Engineer: The target is CadC, the cadmium resistance transcriptional regulatory protein from Aneurinibacillus.

Target sequence: MKKTTSTEPSVCHLPAEEVHSLRKELAPRPIEHLAALFKGLADANRVKIGYILTRHEELCVHDIADLASISVANASHHLRLMRTLGLTKTRKEGTTVFYSLTDDHVHRILLLGMDHIEEGKHHEDYTE

Starting minibinder sequence: PVVYRIFALILAGDDEGALRSMREAFADEPDADEDADEELLRSLRDILSIFSKEAVEELARRNA

Here is the predicted structure of the unmutated complex.
Amino acid sequence: MKKTTSTEPSVCHLPAEEVHSLRKELAPRPIEHLAALFKGLADANRVKIGYILTRHEELCVHDIADLASISVANASHHLRLMRTLGLTKTRKEGTTVFYSLTDDHVHRILLLGMDHIEEGKHHEDYTE
Amino acid sequence: PVVYRIFALILAGDDEGALRSMREAFADEPDADEDADEELLRSLRDILSIFSKEAVEELARRNA
Repeated sequence: MKKTTSTEPSVCHLPAEEVHSLRKELAPRPIEHLAALFKGLADANRVKIGYILTRHEELCVHDIADLASISVANASHHLRLMRTLGLTKTRKEGTTVFYSLTDDHVHRILLLGMDHIEEGKHHEDYTE
Repeated sequence: PVVYRIFALILAGDDEGALRSMREAFADEPDADEDADEELLRSLRDILSIFSKEAVEELARRNA
């Protein structure tokens, strides 16, 4: 089957087979869920809570609030939101609920993001 | 997982269903008051606003 437009130049096009292959690979990927996960981290307090949890394996809401310098109510709101988005999980011990990062992937996302930001600051190492 | 069902309920506009599902899924946490639950729902709705219509339909189908 011939295409009807033979005069159009192909300047920067992947082969049609590669485009088809990638589209097929992408179709089942949960793109919106991944975007929602990152949007859940698009808040200074939620990033702070997440980073605190990279430094301490698990913490109760009161300790998180104290370390993040926010109210317990505010910390509880962020933790519930982060838990719903898959960023944190809980473990109950008696009447106390401990929060931690869901898995090593979340831990690495937070650390890698911070390393990337701080990498630019290492270019300012003028010492005298 | 249960959080995707919560997403589907929010995106379908079933706020009461979403709140009920959240309370069941997170029963290990202290009960929140009505204002705290509404604040959480609003925050989730804002975050989930990025879902396309096609993604919403797929999510609803998979979590019916």

Analyst: The structures and outcomes we discuss are all computational predictions of the interface, not measurements.

Engineer: Is my colleague right that the candidate with binder changes V3->D + D31->A + S43->E binds more poorly than the starting design?

Analyst: No, it is predicted to bind more strongly, and it becomes the incumbent, the design we build on. E43 keeps serine's hydrogen bond to target H77 and contact with L81, while its longer, acidic side chain reaches target R46 for a salt bridge. D3 trades contact with target T84 for a salt bridge to R83, and A31 settles against target A73. Pairing acids with arginines plausibly helps, though no single change can take the credit.

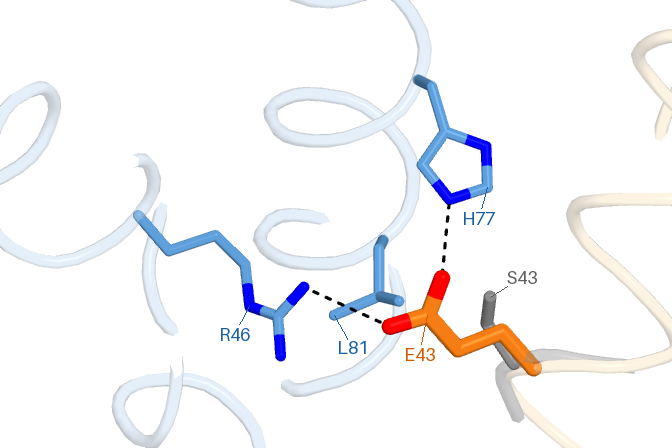
Binder change S43->E, with the old side chain gray, the new one orange, and target R46, H77 and L81 blue. The close-ups each come from a single predicted structure, whose polar contacts are dashed; some don't hold up in repeat predictions, and the text doesn't count them.

Engineer: What happens to binding if we go with L11->K + I50->L?

Analyst: Predicted binding gets weaker, so the incumbent stays. Binder position 11 has no lasting target contact either way, and L50 touches target A35, A36 and K39 just as isoleucine does. These contacts don't explain the loss.

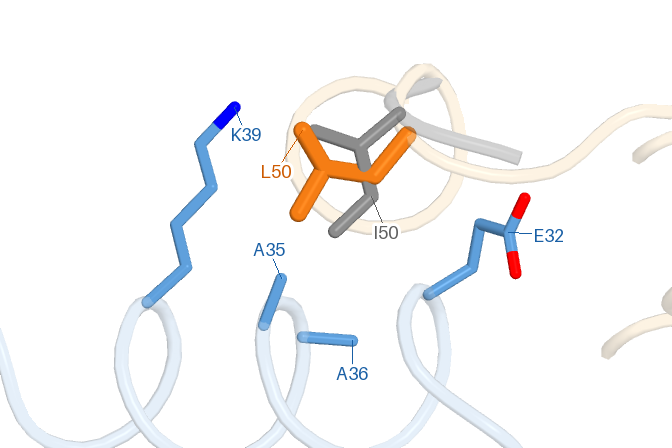
Binder change I50->L beside target E32, A35, A36 and K39.

Engineer: Say whether A31->E + F51->D + S52->N raises binding.

Analyst: It doesn't; modelled binding is about flat, and the changes are left behind. E31 extends from target A73 to V72 and S76. D51 gives up the phenylalanine's packing against target E32 and H33, and N52 loses a faint touch on E32. Either gains offset losses, or those loop contacts matter little.

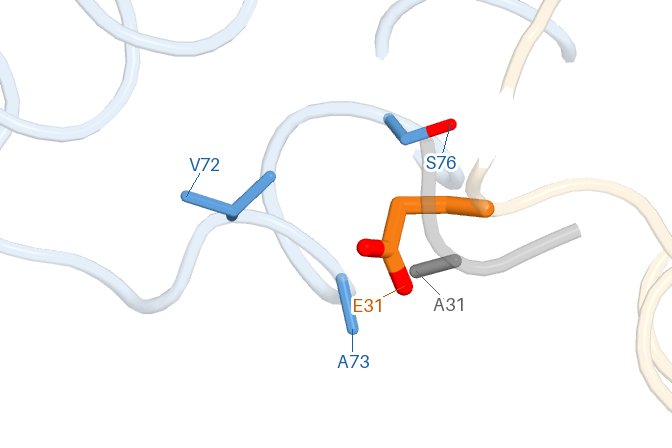
Binder change A31->E beside target V72, A73 and S76.

Engineer: Tell me whether L40->V + L44->N + I50->Q gains or loses affinity.

Analyst: It loses a great deal of predicted affinity, and the candidate has no reliable placement on the target. In the incumbent, these residues line the binder's third helix: L40 meets target H77, R80 and L81, L44 meets target T84 and L85, and I50 meets target A35, A36 and K39. Shortening one and making two polar probably undermines that hydrophobic face.

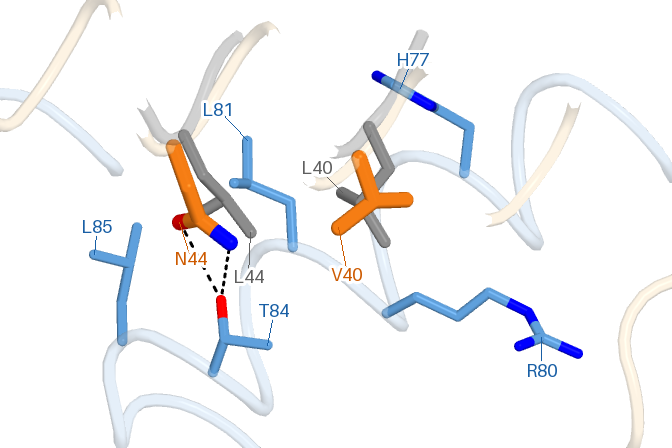
Binder changes L40->V + L44->N with target H77, R80, L81, T84 and L85.

Engineer: I only have budget for candidates that improve binding. Does E29->H + D37->N qualify?

Analyst: It qualifies; computed binding goes up, and this is the new incumbent. The binder's E29 lies against target R80 and Y99, hydrogen bonding to Y99. H29 nestles against target V61, S76 and Y99 and hydrogen bonds to S76, R80 and Y99. A ring that both packs and bonds seems to suit this partly polar site. N37 gives up a salt bridge to target R80, but its separate effect is unknown.

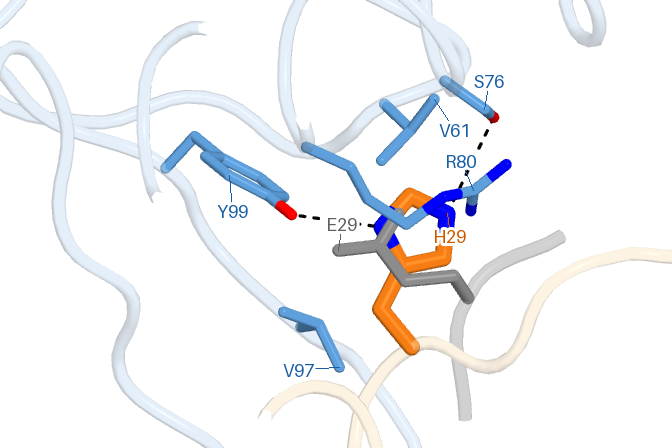
Binder change E29->H among target V61, S76, R80, V97 and Y99.

Engineer: Assess whether H29->E + E38->R + F51->L is likely to gain or lose affinity.

Analyst: Likely to lose it, by the prediction. E29 forms a salt bridge with target R83 and keeps the bond to Y99, but lacks histidine's hydrogen bonds to S76 and R80. Binder position 38 stays clear of the target, and L51 still meets target E32 and H33. Losing the histidine's network is a plausible cause.

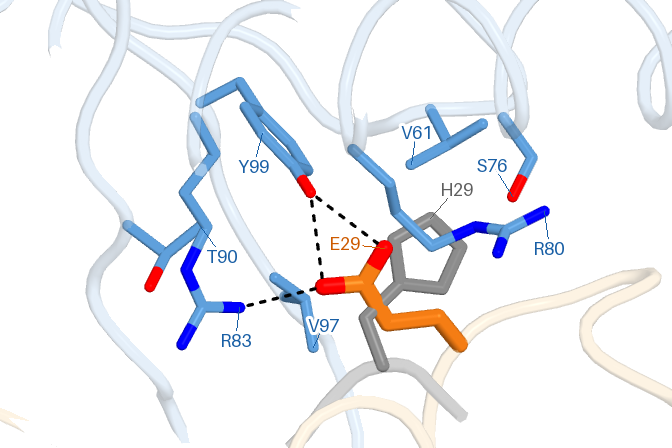
Binder change H29->E among target V61, S76, R80, R83, T90, V97 and Y99.

Engineer: My colleague thinks V2->F + E43->L binds more poorly than the incumbent. Is that true?

Analyst: Yes, predicted binding is far weaker. L43 keeps contact with target L81, but a hydrocarbon can supply neither the salt bridge to R46 nor the hydrogen bond to H77. Binder position 2 moves from grazing target T84, L85 and G86 to resting on H33. The missing polar pairings are my main suspect.

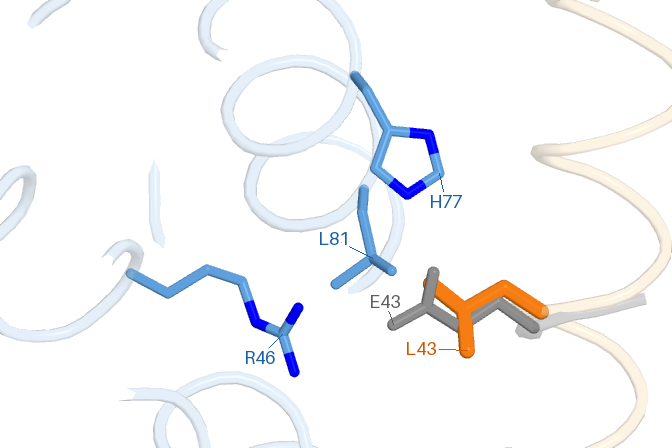
Binder change E43->L beside target R46, H77 and L81.

Engineer: What happens to binding with F51->L + A55->Q?

Analyst: It gets much weaker in the model. L51 retains contact with target E32 and H33, and Q55 hydrogen bonds to target E32 where alanine simply packs. Farther away, the binder's D28 loses its links to target R83 and T90. The local contacts don't account for so large a drop.

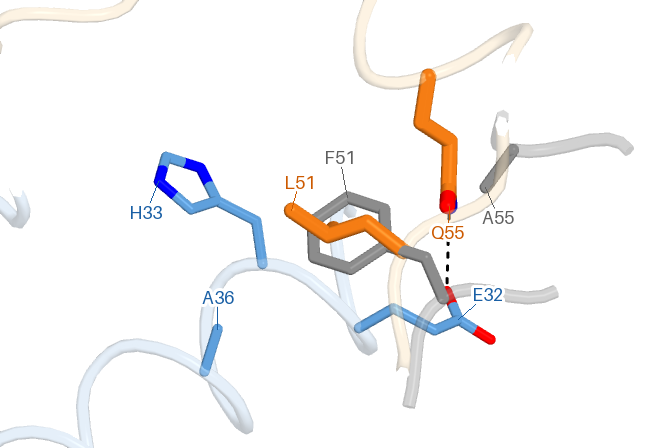
Binder changes F51->L + A55->Q beside target E32, H33 and A36.

Engineer: Say whether L44->Y + F51->M raises binding.

Analyst: It doesn't; it sharply lowers predicted binding. Y44 still touches target L81 and T84 and adds a hydrogen bond to T84, but loses L85. Binder position 51 shifts from target E32 and H33 to H33 and A36. Tyrosine may be too bulky for the patch that leucine covers.

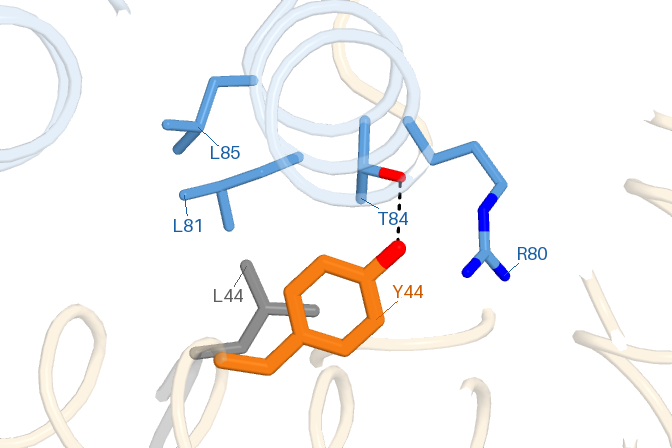
Binder change L44->Y beside target R80, L81, T84 and L85.

Engineer: Tell me whether I6->Y + F7->V gains or loses affinity.

Analyst: Neither; expected affinity is about the same, and the incumbent stays. Y6 packs and hydrogen bonds at target T84, which isoleucine only brushes. The smaller V7 loses phenylalanine's contact with target L85 and scarcely reaches T84. One aromatic side chain on the binder's first helix may be compensating for the loss of another.

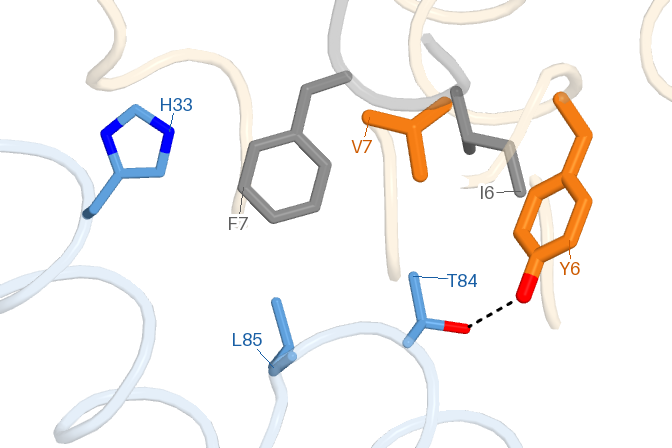
Binder changes I6->Y + F7->V beside target H33, T84 and L85.

Engineer: My budget covers only improvements. Does P30->F + I47->L qualify?

Analyst: It doesn't; computed binding goes far down. The binder's I47 spans target A36, K39, L81 and L85. Leucine, which branches farther from the backbone, loses A36 and L85, though it gains a backbone hydrogen bond to K39. F30 finds no steady partner, whereas proline grazes target R80. Poorer packing or a less rigid binder loop could each contribute.

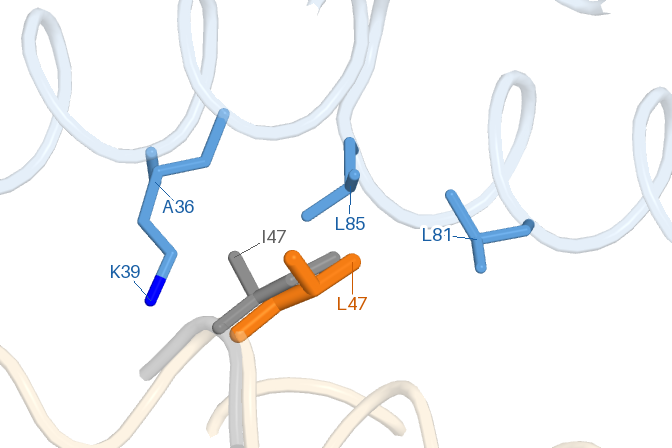
Binder change I47->L among target A36, K39, L81 and L85.

Engineer: Assess whether F7->E + L44->F + A55->S is likely to gain or lose affinity.

Analyst: It is predicted to lose a lot. E7 exchanges packing against target T84 and L85 for a hydrogen bond to H33, and S55 replaces packing against target E32 with a hydrogen bond. F44 keeps leucine's target partners, L81, T84 and L85, though perhaps not its fit. The new polar bonds may be poor substitutes for nonpolar contact.

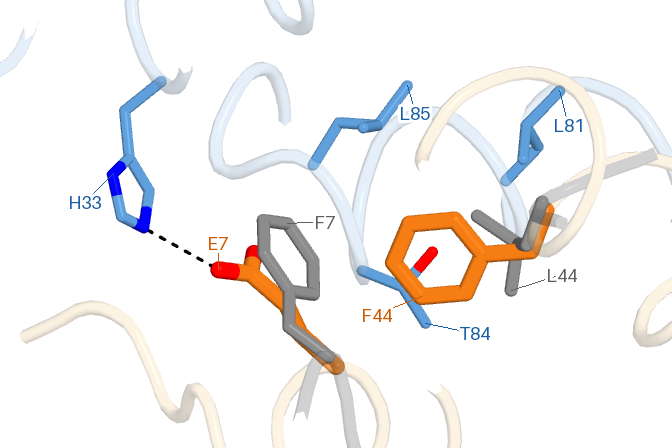
Binder changes F7->E + L44->F beside target H33, L81, T84 and L85.

Engineer: Is it true, as my colleague thinks, that E43->K + L48->Y binds more poorly than the incumbent?

Analyst: Yes, the prediction agrees with your colleague. K43 still touches target L81, but loses the bond to H77 and puts a positive charge near R46, where repulsion is likely. Y48 packs against target A36 and L85, while leucine hardly reaches A36. Any benefit from that extra contact appears insufficient.

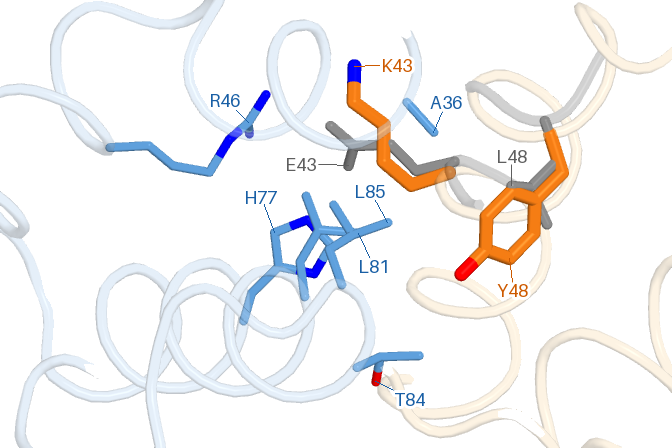
Binder changes E43->K + L48->Y with target A36, R46, H77, L81, T84 and L85.

Engineer: What happens if we go with L40->I + I50->L?

Analyst: Modelled binding gets far weaker. Binder position 40 keeps target L81 but trades H77 for R80. Binder position 50 keeps target A35 but trades A36 and K39 for E32. Both changes preserve size and hydrophobicity, which suggests that side-chain shape matters along this helix.

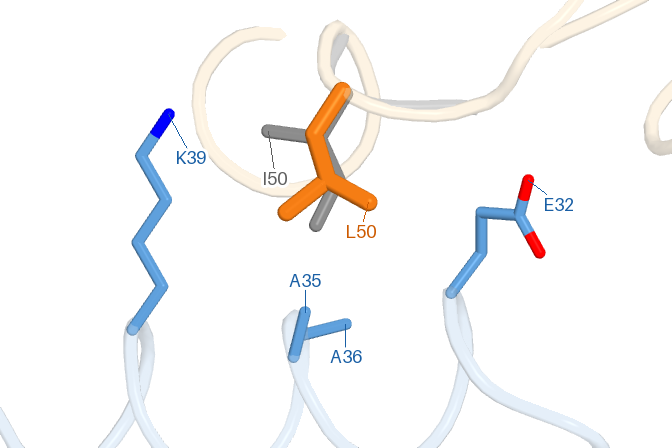
Binder change I50->L with target E32, A35, A36 and K39.

Engineer: Say whether H29->E + A31->D + E43->S raises binding.

Analyst: It doesn't; predicted binding falls steeply. All three changes restore starting residues. S43 keeps the hydrogen bond to target H77 but loses R46 and L81. E29 gains a salt bridge to target R83 but gives up the hydrogen bonds to S76 and R80. D31 adds a backbone hydrogen bond to target R80, apparently too little to offset those losses.

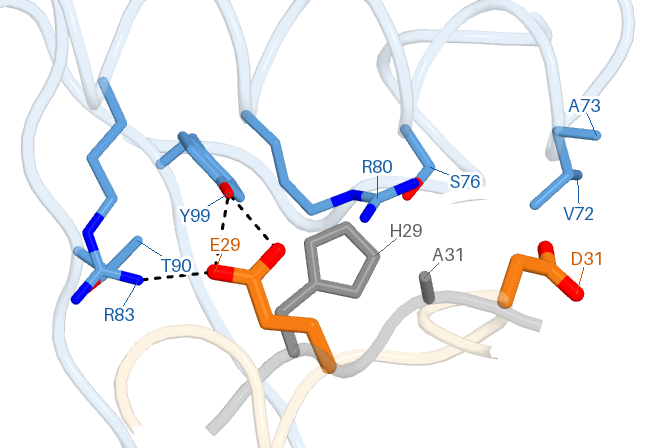
Binder changes H29->E + A31->D among target V72, A73, S76, R80, R83, T90 and Y99.

Engineer: Tell me whether D28->K + E43->L + I47->L gains or loses affinity.

Analyst: It loses heavily in predicted affinity, with no trustworthy bound arrangement from which to read new contacts. In the incumbent, D28 pairs with target R83 and T90, E43 with target R46 and H77, and I47 covers target A36, K39, L81 and L85. Removing both acids from a basic surface while reshaping the hydrophobic contact probably costs too much.

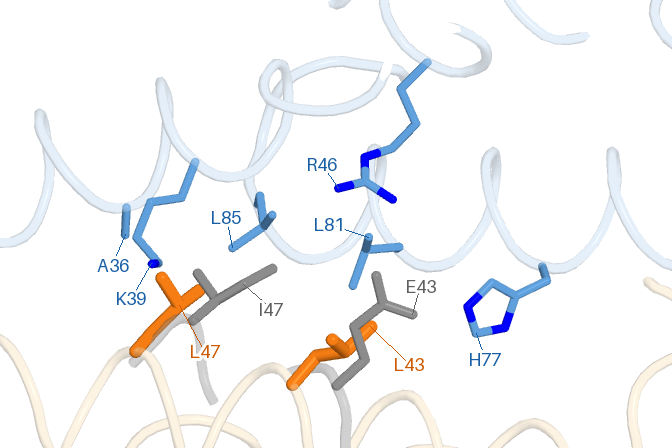
Binder changes E43->L + I47->L, laid onto the incumbent's pose, with target A36, K39, R46, H77, L81 and L85.

Engineer: Which design is best overall?

Analyst: The incumbent carrying V3->D + E29->H + D31->A + D37->N + S43->E. It is predicted to bind far better than the start, with a confidently modelled interface.

Final sequence: PVDYRIFALILAGDDEGALRSMREAFADHPAADEDANEELLRELRDILSIFSKEAVEELARRNA

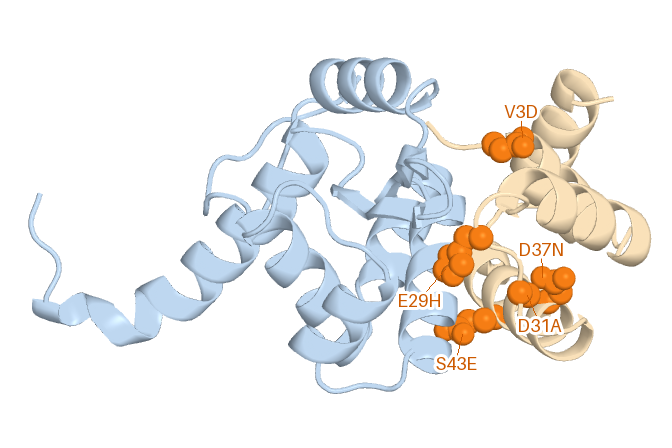
The final complex, with the target pale blue, the binder pale orange, and side chains that differ from the start as orange spheres.

Engineer: What does this target want from a binder?

Analyst: Every candidate combines changes, so preferences at single positions are inferences. The predictions favor an aliphatic helix face, made of binder L40, L44, I47 and I50, against target A35, A36, K39, L81, T84 and L85. Beside it, they favor glutamate at binder position 43 to engage target R46 and H77. In the preceding loop, they favor histidine at 29 among target V61, S76, R80 and Y99, with binder D28 facing target R83 and T90. The binder's F7 and F51 look more negotiable, since each is replaced in a candidate that holds level.

The predictions argue against leucine, lysine or serine at binder position 43, glutamate at 29, and aromatic or polar residues at 44. They also discourage treating leucine and isoleucine as interchangeable at 40, 47 and 50, where the target appears to need a particular shape as well as a nonpolar surface.